Scientist: The target is the HigA-family addiction module antidote protein from Pseudomonadota.

Target sequence: MATVAHHPGEVLAQQLEAVGVSPTELARQLDVPANRITQIVKGKRGITGDSALRLAHWFGNEPHFWMDLQARYDLNLAEAESGQAIRALPTGPSARRHKTNKHVQGA

Starting minibinder: SEEERVAREIREVLEEIAKEPGSRIMSNHVRRKLDKFTASELEILLRLLREIYRALRERDLERYLRALRDFVKAYREFLKRAQ

Predicted complex (target, then binder):
């Protein structure tokens, strides 16, 4: 079973619930269409830089808080879908430790 | 009083949460409602806020989401009881 990726909308939904503000009301205050916020909360839309700036302004935190949540989600999703295949690909020469000496190197 | 002691500790944790990576709106909302809760309710909220703070410091998103969800559920239930 692939690891469940936590969409950043889960954090947004919980923080809104704590203070009793609906996603639709937040969208109105952020001057964005309601479906932008409701779809983020439902996990159907990602957080863009524009959304991160607006959310950070409203919540009083850093835009990178929201972007980091999105980046973690994107990586977790990609890992679940492609991680094993990607790990089978070659690495660049400097990323590997030498396990056998196949030629004179670094002299 | 016990309520006053626990409320002070909650305010301290909320201030730390607001710093890293802070949700000032939630922290302010909670701070304004503390006088509505019993001592036992405040102890539950304090424990959960400490878990949120620890998860934030450790950058543990999974633990953060669990603690946040548990905190919000308890907080909203206690607010409903108090009204």
């Amino acid at each position: 079973m692939a690891t469940v990726a936590h969409h950043p909308g889960e954090v947004l939904a919980q923080q809104l619930e704590a203070v009793g503000v609906s996603p639709t009301e937040l969208a109105r205050q952020l001057d964005v269409p309601a479906n932008r916020i409701t779809q983020i909360v439902k996990g159907k839309r990602g957080i863009t830089g524009d959304s991160a700036l607006r959310l950070a302004h409203w919540f009083g935190n850093e835009p990178h808080f929201w972007m980091d949540l999105q980046a973690r989600y994107d990586l977790n999703l990609a890992e679940a879908e492609s991680g094993q295949a990607i790990r089978a690909l070659p690495t660049g020469p400097s990323a590997r430790r030498h396990k056998t000496n196949k030629h004179v190197q670094g002299a | 009083s016990e309520e006053e002691r626990v409320a002070r500790e909650i305010r301290e944790v909320l201030e730390e949460i607001a710093k890293e990576p802070g949700s000032r709106i939630m922290s302010n909302h909670v701070r304004r409602k503390l006088d509505k809760f019993t001592a036992s309710e405040l102890e539950i909220l304090l424990r959960l806020l400490r878990e949120i703070y620890r998860a934030l410091r450790e950058r543990d998103l999974e633990r953060y989401l669990r603690a946040l969800r548990d905190f919000v559920k308890a907080y909203r239930e206690f607010l409903k009881r108090a009204q």

All structures and outcomes here are computed predictions, with no experimental test behind them.

The first candidate is E62P. Binder Glu62, in helix 4, hydrogen-bonds to and packs against target His6. What's the predicted outcome?

Colleague: No meaningful shift, so the starting sequence remains the working design. Proline still touches His6 without the hydrogen bond, and binder Ser23 loses its bond to target Gln15. Neither bond seems essential.

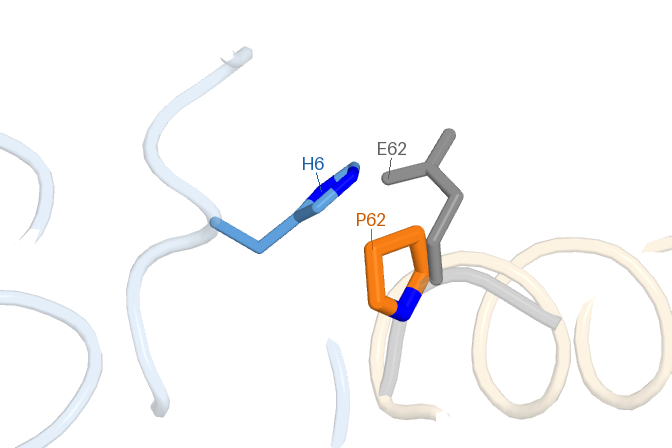
Binder mutation E62P beside target His6, with the old side chain gray, the new one orange and target residues blue. Dashes in these pictures mark polar contacts in a single prediction; the text counts only contacts that most of the models share.

Scientist: Binder Leu68, also in helix 4, rests on target Val11 and Gln14. Should L68D be avoided?

Colleague: Yes, predicted binding drops sharply, and no reliable pose emerges. Burying a charged carboxylate against valine is probably too costly.

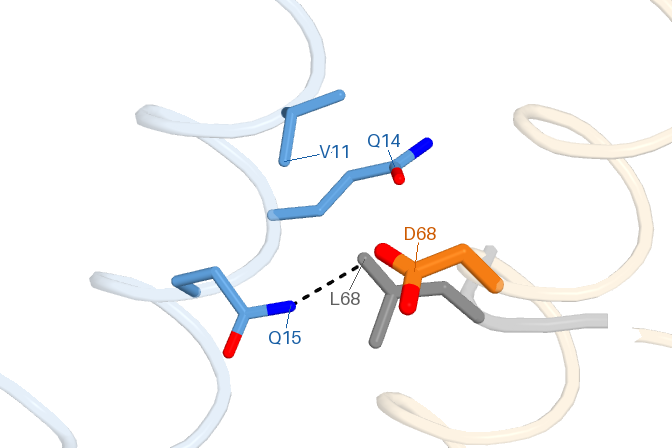
L68D with target Val11, Gln14 and Gln15.

Scientist: Neighboring binder Arg69 forms a salt bridge with target Glu10 and lies against Gln14. If R69D were the only difference, would predicted binding remain the same?

Colleague: No, it would fall steeply, leaving the placement uncertain. Aspartate likely turns an attraction to Glu10 into repulsion.

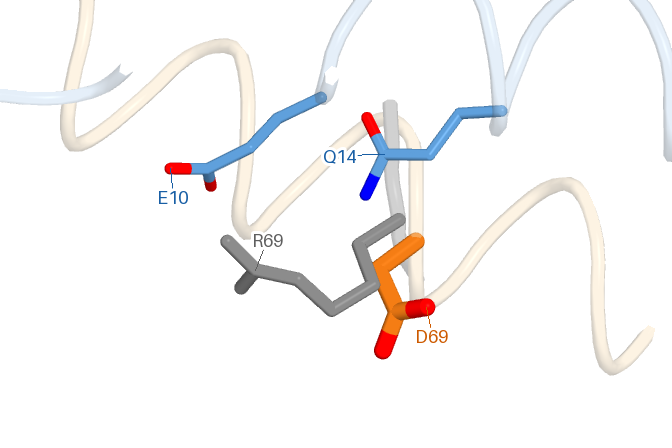
R69D with target Glu10 and Gln14.

Scientist: Does R69L, replacing that same bridging arginine, make this a better binder?

Colleague: No, a worse one by prediction, again without a dependable pose. Leucine neither repels Glu10 nor pairs with it, which may explain why it does less harm than aspartate.

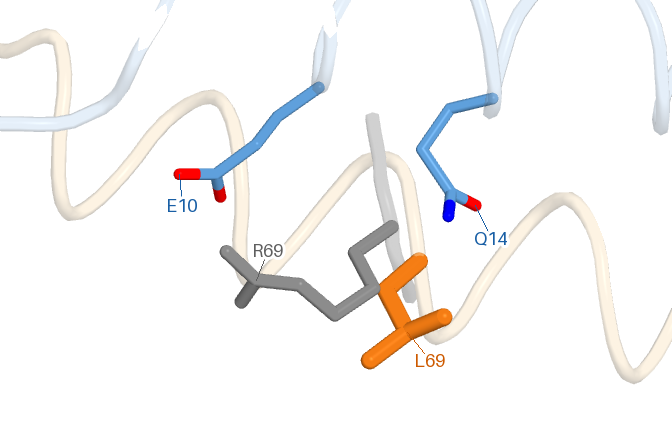
R69L with target Glu10 and Gln14.

Scientist: Binder Arg24, in helix 2, makes a backbone-to-backbone hydrogen bond with target Phe59, while binder Leu65, in helix 4, covers target His6, Glu10 and Val11. What's the outcome of R24M with L65N?

Colleague: A large predicted reduction, with no trustworthy complex. Methionine can make the same backbone bond, so I suspect the polar asparagine, though this pair can't establish that.

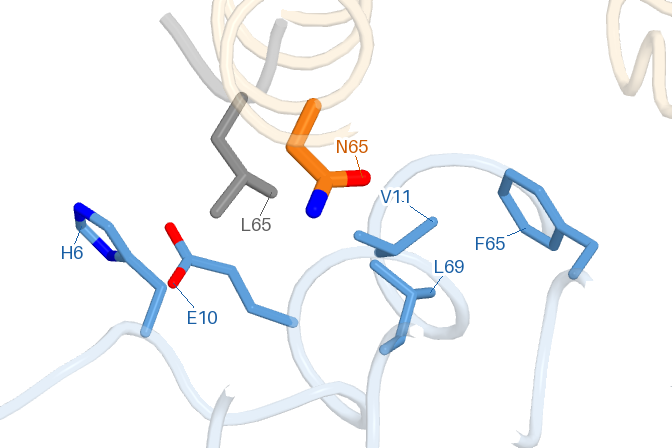
L65N with target His6, Glu10, Val11, Phe65 and Leu69.

Scientist: Should L65N be avoided on its own, where only that leucine's packing is at stake?

Colleague: Yes, modelled binding plunges and the pose stays unresolved. This mutation is sufficient for the damage, presumably because an amide is a poor cover for the nonpolar surface around target Val11.

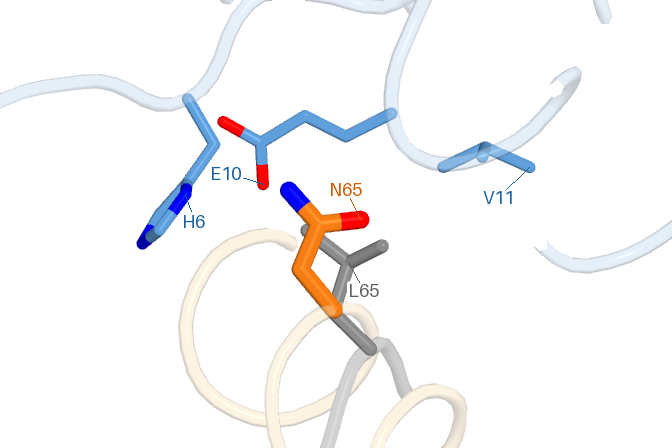
L65N with target His6, Glu10 and Val11.

Scientist: Farther along helix 4, binder Arg76 leans on target Glu17 and Ala18 and hydrogen-bonds to the Ala18 backbone. Would predicted binding remain the same with R76L?

Colleague: No, it would decrease greatly, and the binder finds no convincing position. Leucine lacks the reach, hydrogen-bond donors and positive charge that probably suit this spot.

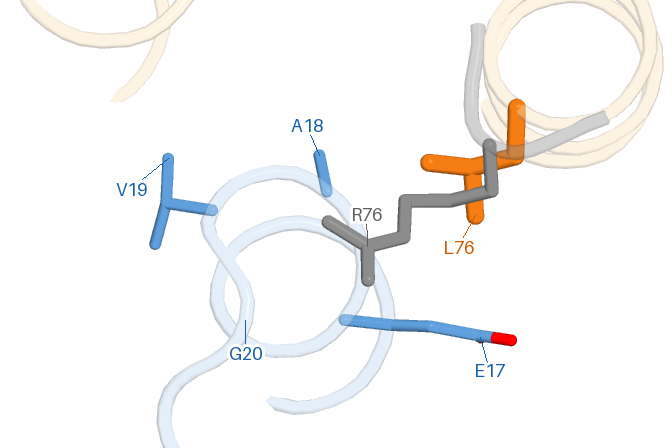
R76L with target Glu17, Ala18, Val19 and Gly20.

Scientist: Binder His29, in helix 2, touches target Val19. Does H29F improve the binder?

Colleague: No, it's predicted to be worse. Phenylalanine still meets Val19, but binder Gly22, Ser23 and Arg24 lose their hydrogen bonds to target Asn61, Gln15 and Phe59, respectively. The larger ring may nudge that stretch out of position.

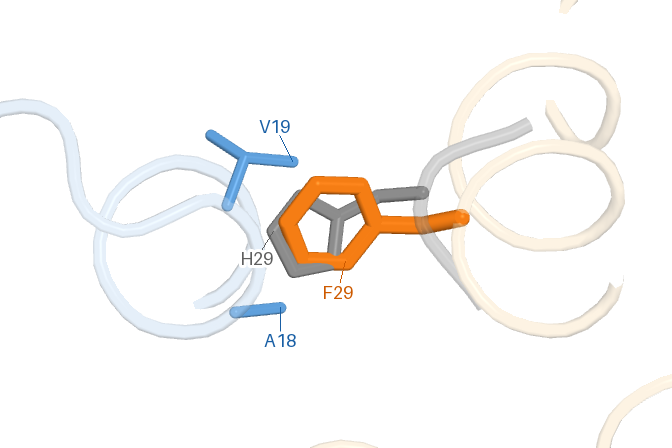
H29F with target Ala18 and Val19.

Scientist: Binder Met26, in helix 2, sits against target Ala18, and binder Asp70, in helix 4, has no steady target contact. What comes of M26L with D70A?

Colleague: A predicted improvement, and both enter the working design. Leu26 only grazes target Ala18 and Val19, Ala70 makes no lasting contact, and binder Ser23 loses its bond to target Gln15. The contacts don't explain the gain. Alanine might stabilize the helix, but neither mutation is isolated.

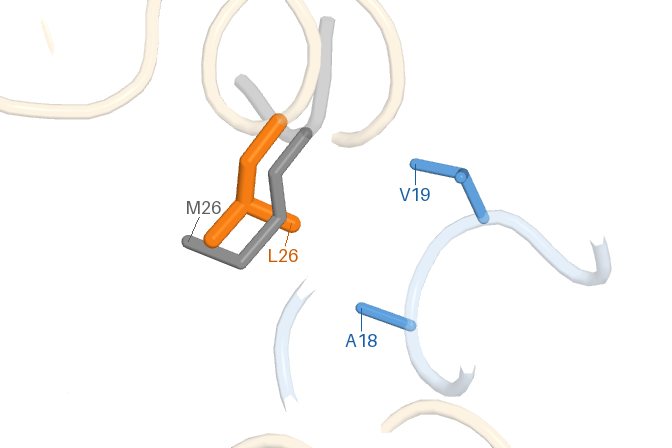
M26L with target Ala18 and Val19.

Scientist: Should H29E with L65M be avoided? Binder His29 contacts target Val19, and binder Leu65 contacts target His6, Glu10 and Val11.

Colleague: Yes, computed binding drops a long way. Both replacements keep those partners, though binder Arg76 loses its bond to the target Ala18 backbone. A charge beside Val19 or a floppier side chain over Val11 could be responsible.

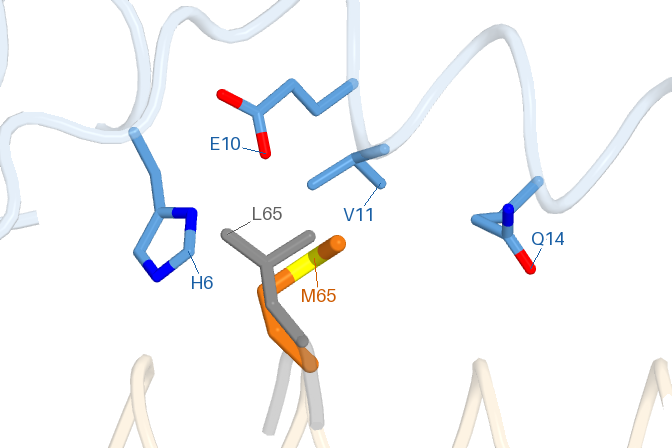
L65M with target His6, Glu10, Val11 and Gln14.

Scientist: Binder Ile25, in helix 2, packs against target Trp58 and Phe59, bonding backbone to backbone with the latter. Binder Leu61, in helix 4, meets target Leu69 and Arg72. With I25A and L61A, would predicted binding hold?

Colleague: No, it would be far weaker, with no credible pose. Two alanines probably strip away too much hydrophobic packing, though their shares can't be separated.

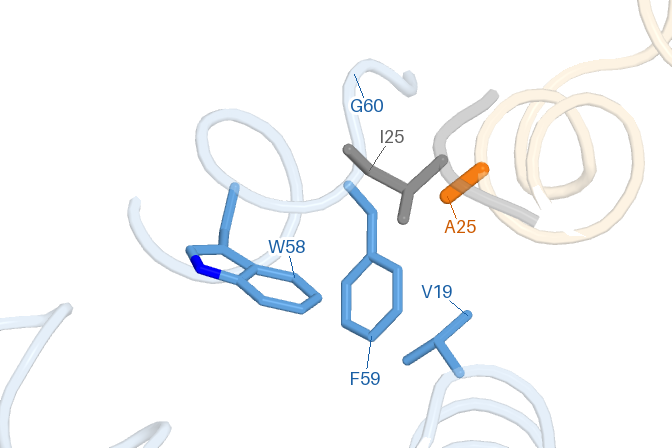
I25A with target Val19, Trp58, Phe59 and Gly60.

Scientist: Binder Glu62 now just brushes target His6, while binder Tyr64, in helix 4, touches target Val11 and hydrogen-bonds to Gln15. Do E62L and Y64F make a better binder?

Colleague: No, a worse one in the predictions. Leu62 packs against target His6, and Phe64 against target Val11 and Phe65, but the hydroxyl's bond is gone. Binder Arg59 gains packing with target Arg72, while binder Leu61 leaves target Leu69. Since position 62 tolerated proline, the missing hydroxyl is the likelier cause, though unproven.

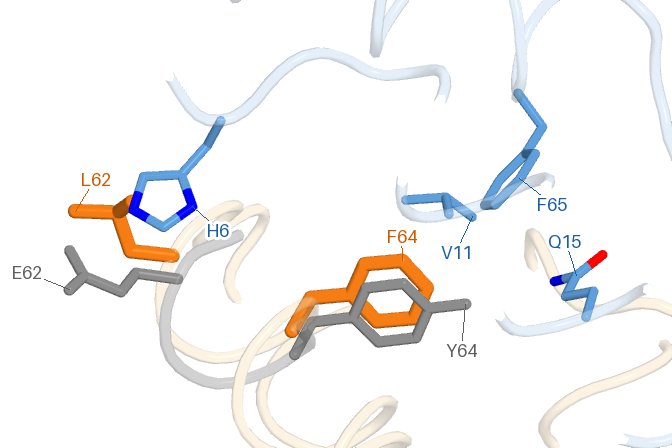
Y64F and E62L with target His6, Val11, Gln15 and Phe65.

Scientist: What about I25V with L68M? Binder Ile25 lies on target Trp58 and Phe59, and binder Leu68 currently on target Gln14.

Colleague: No meaningful predicted shift, so neither is kept. Val25 preserves isoleucine's contacts, and Met68 reaches target Gln14 and Gln15. Meanwhile, binder Val72 slips off target Gln14, and binder Arg76 off target Glu17. These conservative swaps may simply trade small gains and losses.

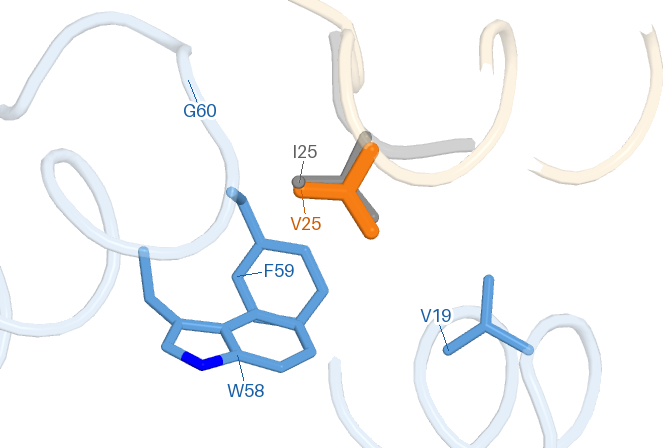
I25V with target Val19, Trp58, Phe59 and Gly60.

Scientist: Should I25V be avoided when paired with R69K? Binder Ile25 has those same aromatic partners, and binder Arg69 at this point only packs against target Gln14.

Colleague: No, the pair boosts predicted binding and joins the working design. Val25 keeps its packing and backbone bond, while Lys69 touches Gln14 and restores the salt bridge to target Glu10. That bridge plausibly helps, although lysine never appears as a lone mutation.

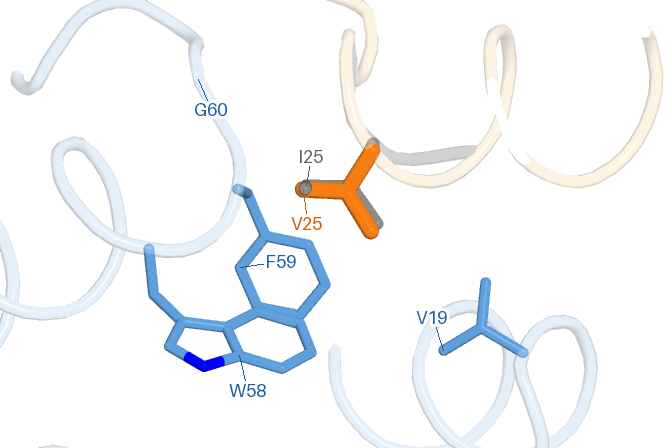
I25V with target Val19, Trp58, Phe59 and Gly60.

Scientist: Binder Val25 now contacts target Trp58 and Phe59, and binder Val72, in helix 4, nestles among target Gln14, Glu17 and Ala18. Would V25I with V72K leave predicted binding unchanged?

Colleague: No, it would decline severely, and the pose becomes unreliable. Isoleucine fitted earlier designs, so suspicion falls on a long, charged lysine crowding valine's compact site.

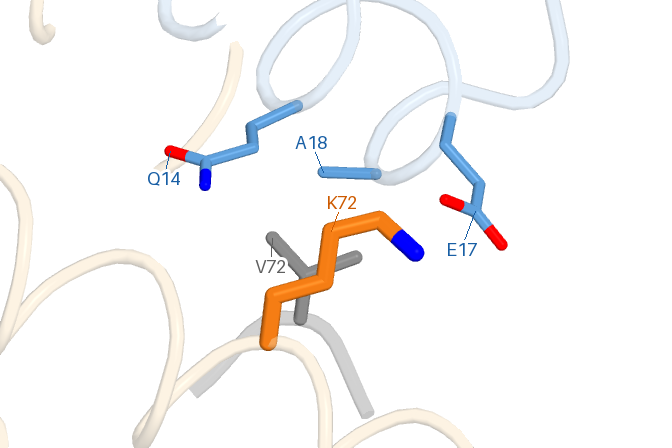
V72K with target Gln14, Glu17 and Ala18.

Scientist: Binder Pro21, in the loop before helix 2, rests on target Phe65. Does P21N make this a better binder?

Colleague: Yes, much better by prediction, and it's carried forward. Asn21 packs against target Asn61, Glu62 and Phe65. Its backbone hydrogen-bonds to Asn61, as binder Gly22 did before, and it also bonds to the target Glu62 backbone. Binder Ser23 gains contact with target Phe59. Replacing proline frees a backbone NH and loosens the loop, which may let it settle better.

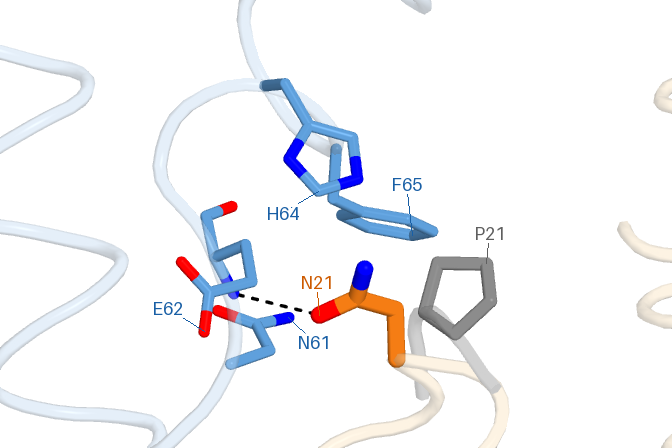
P21N with target Asn61, Glu62, His64 and Phe65.

Scientist: What's the outcome of N21G with V25R? Binder Asn21 has those new contacts, and binder Val25 still lies against target Trp58 and Phe59.

Colleague: No appreciable predicted change, so the working design stands. Gly21 scarcely reaches target Asn61 and Phe65. Arg25 retains valine's contacts, probably through its long nonpolar stem, and adds a hydrogen bond to the Trp58 backbone. That may offset a loss, or being rid of proline may be what matters most at 21.

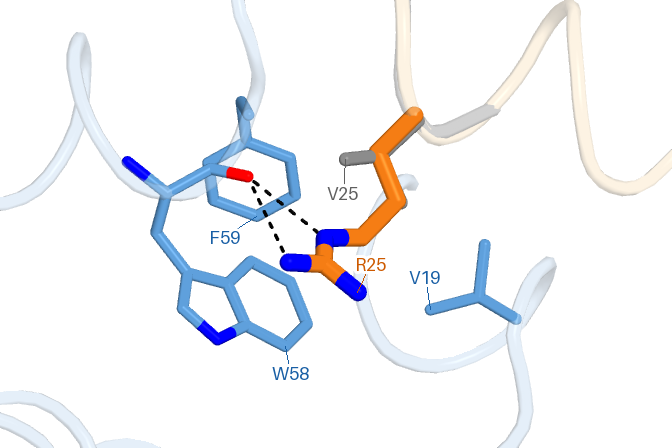
V25R with target Val19, Trp58 and Phe59.

Scientist: Binder Gln83, at the C-terminus, makes no stable target contact. Should Q83A be avoided?

Colleague: Not necessarily; it's predicted to be neutral, and isn't adopted. Alanine doesn't engage the target either, so the interface is probably indifferent.

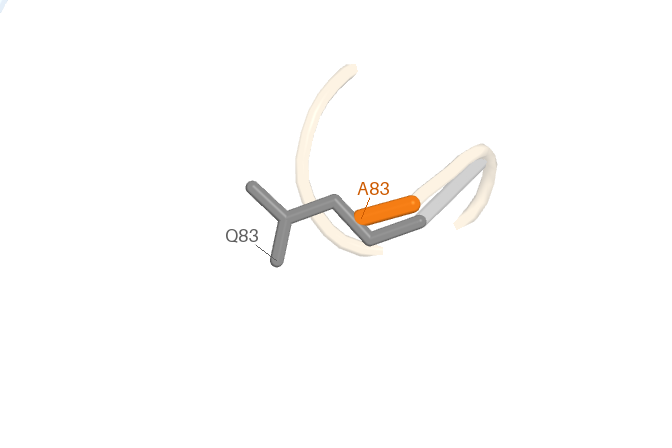
Q83A, with no target residue close enough to draw.

Scientist: Binder Asp60, in the loop before helix 4, skims target Arg72, while binder Lys69 pairs with target Glu10 and touches Gln14. With D60F and K69V, would predicted binding stay the same?

Colleague: No, it would drop heavily, with no well-defined pose. Removing the positive charge at 69 fits the earlier losses there, but Phe60 could contribute too.

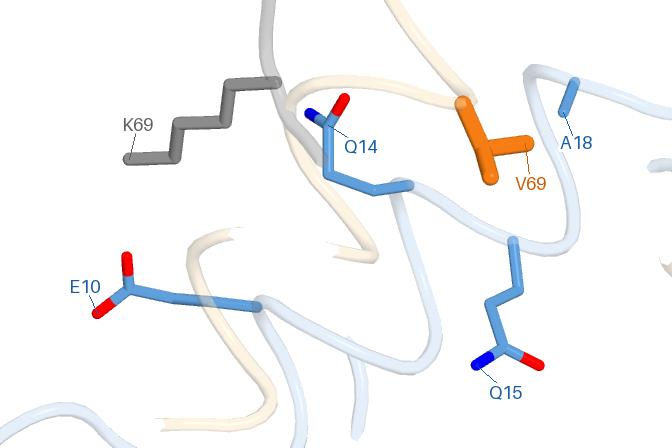
K69V laid onto the earlier design's pose, with target Glu10, Gln14, Gln15 and Ala18.

Scientist: Which design comes out best overall?

Colleague: The one carrying P21N, I25V, M26L, R69K and D70A. It has a confidently modelled interface and is predicted to bind far better than the start.

Final sequence: SEEERVAREIREVLEEIAKENGSRVLSNHVRRKLDKFTASELEILLRLLREIYRALRERDLERYLRALKAFVKAYREFLKRAQ

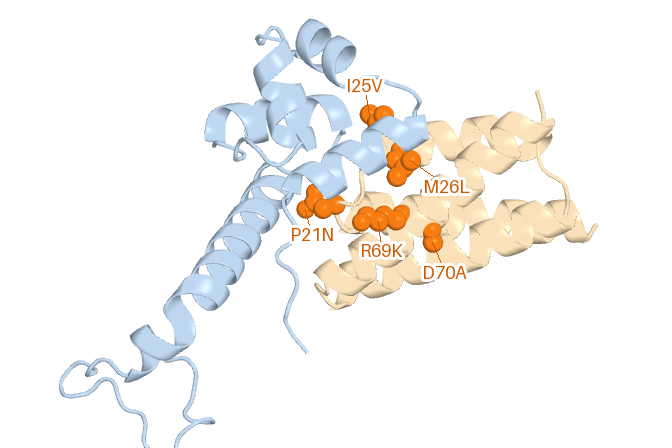
The final complex, with the target pale blue, the binder pale orange and side chains that differ from the start as orange spheres.

Scientist: So what does this target want from a binder?

Colleague: The predictions favor a helix with nonpolar side chains at binder positions 65 and 68 over target Val11, and positive ones at 69 and 76, near target Glu10 and Glu17. Paired mutations suggest, less firmly, keeping binder Leu61 against target Leu69, binder Tyr64 bonded to target Gln15, and a compact binder Val72 beside target Ala18.

They also favor asparagine over proline at binder position 21, and backbone bonds from 24 and 25 to target Phe59. Valine, isoleucine and arginine can each supply the packing at 25, while histidine is preferred at 29. They disfavor asparagine at 65, aspartate at 68, phenylalanine at 29, and giving up the positive side chain at 69 or 76.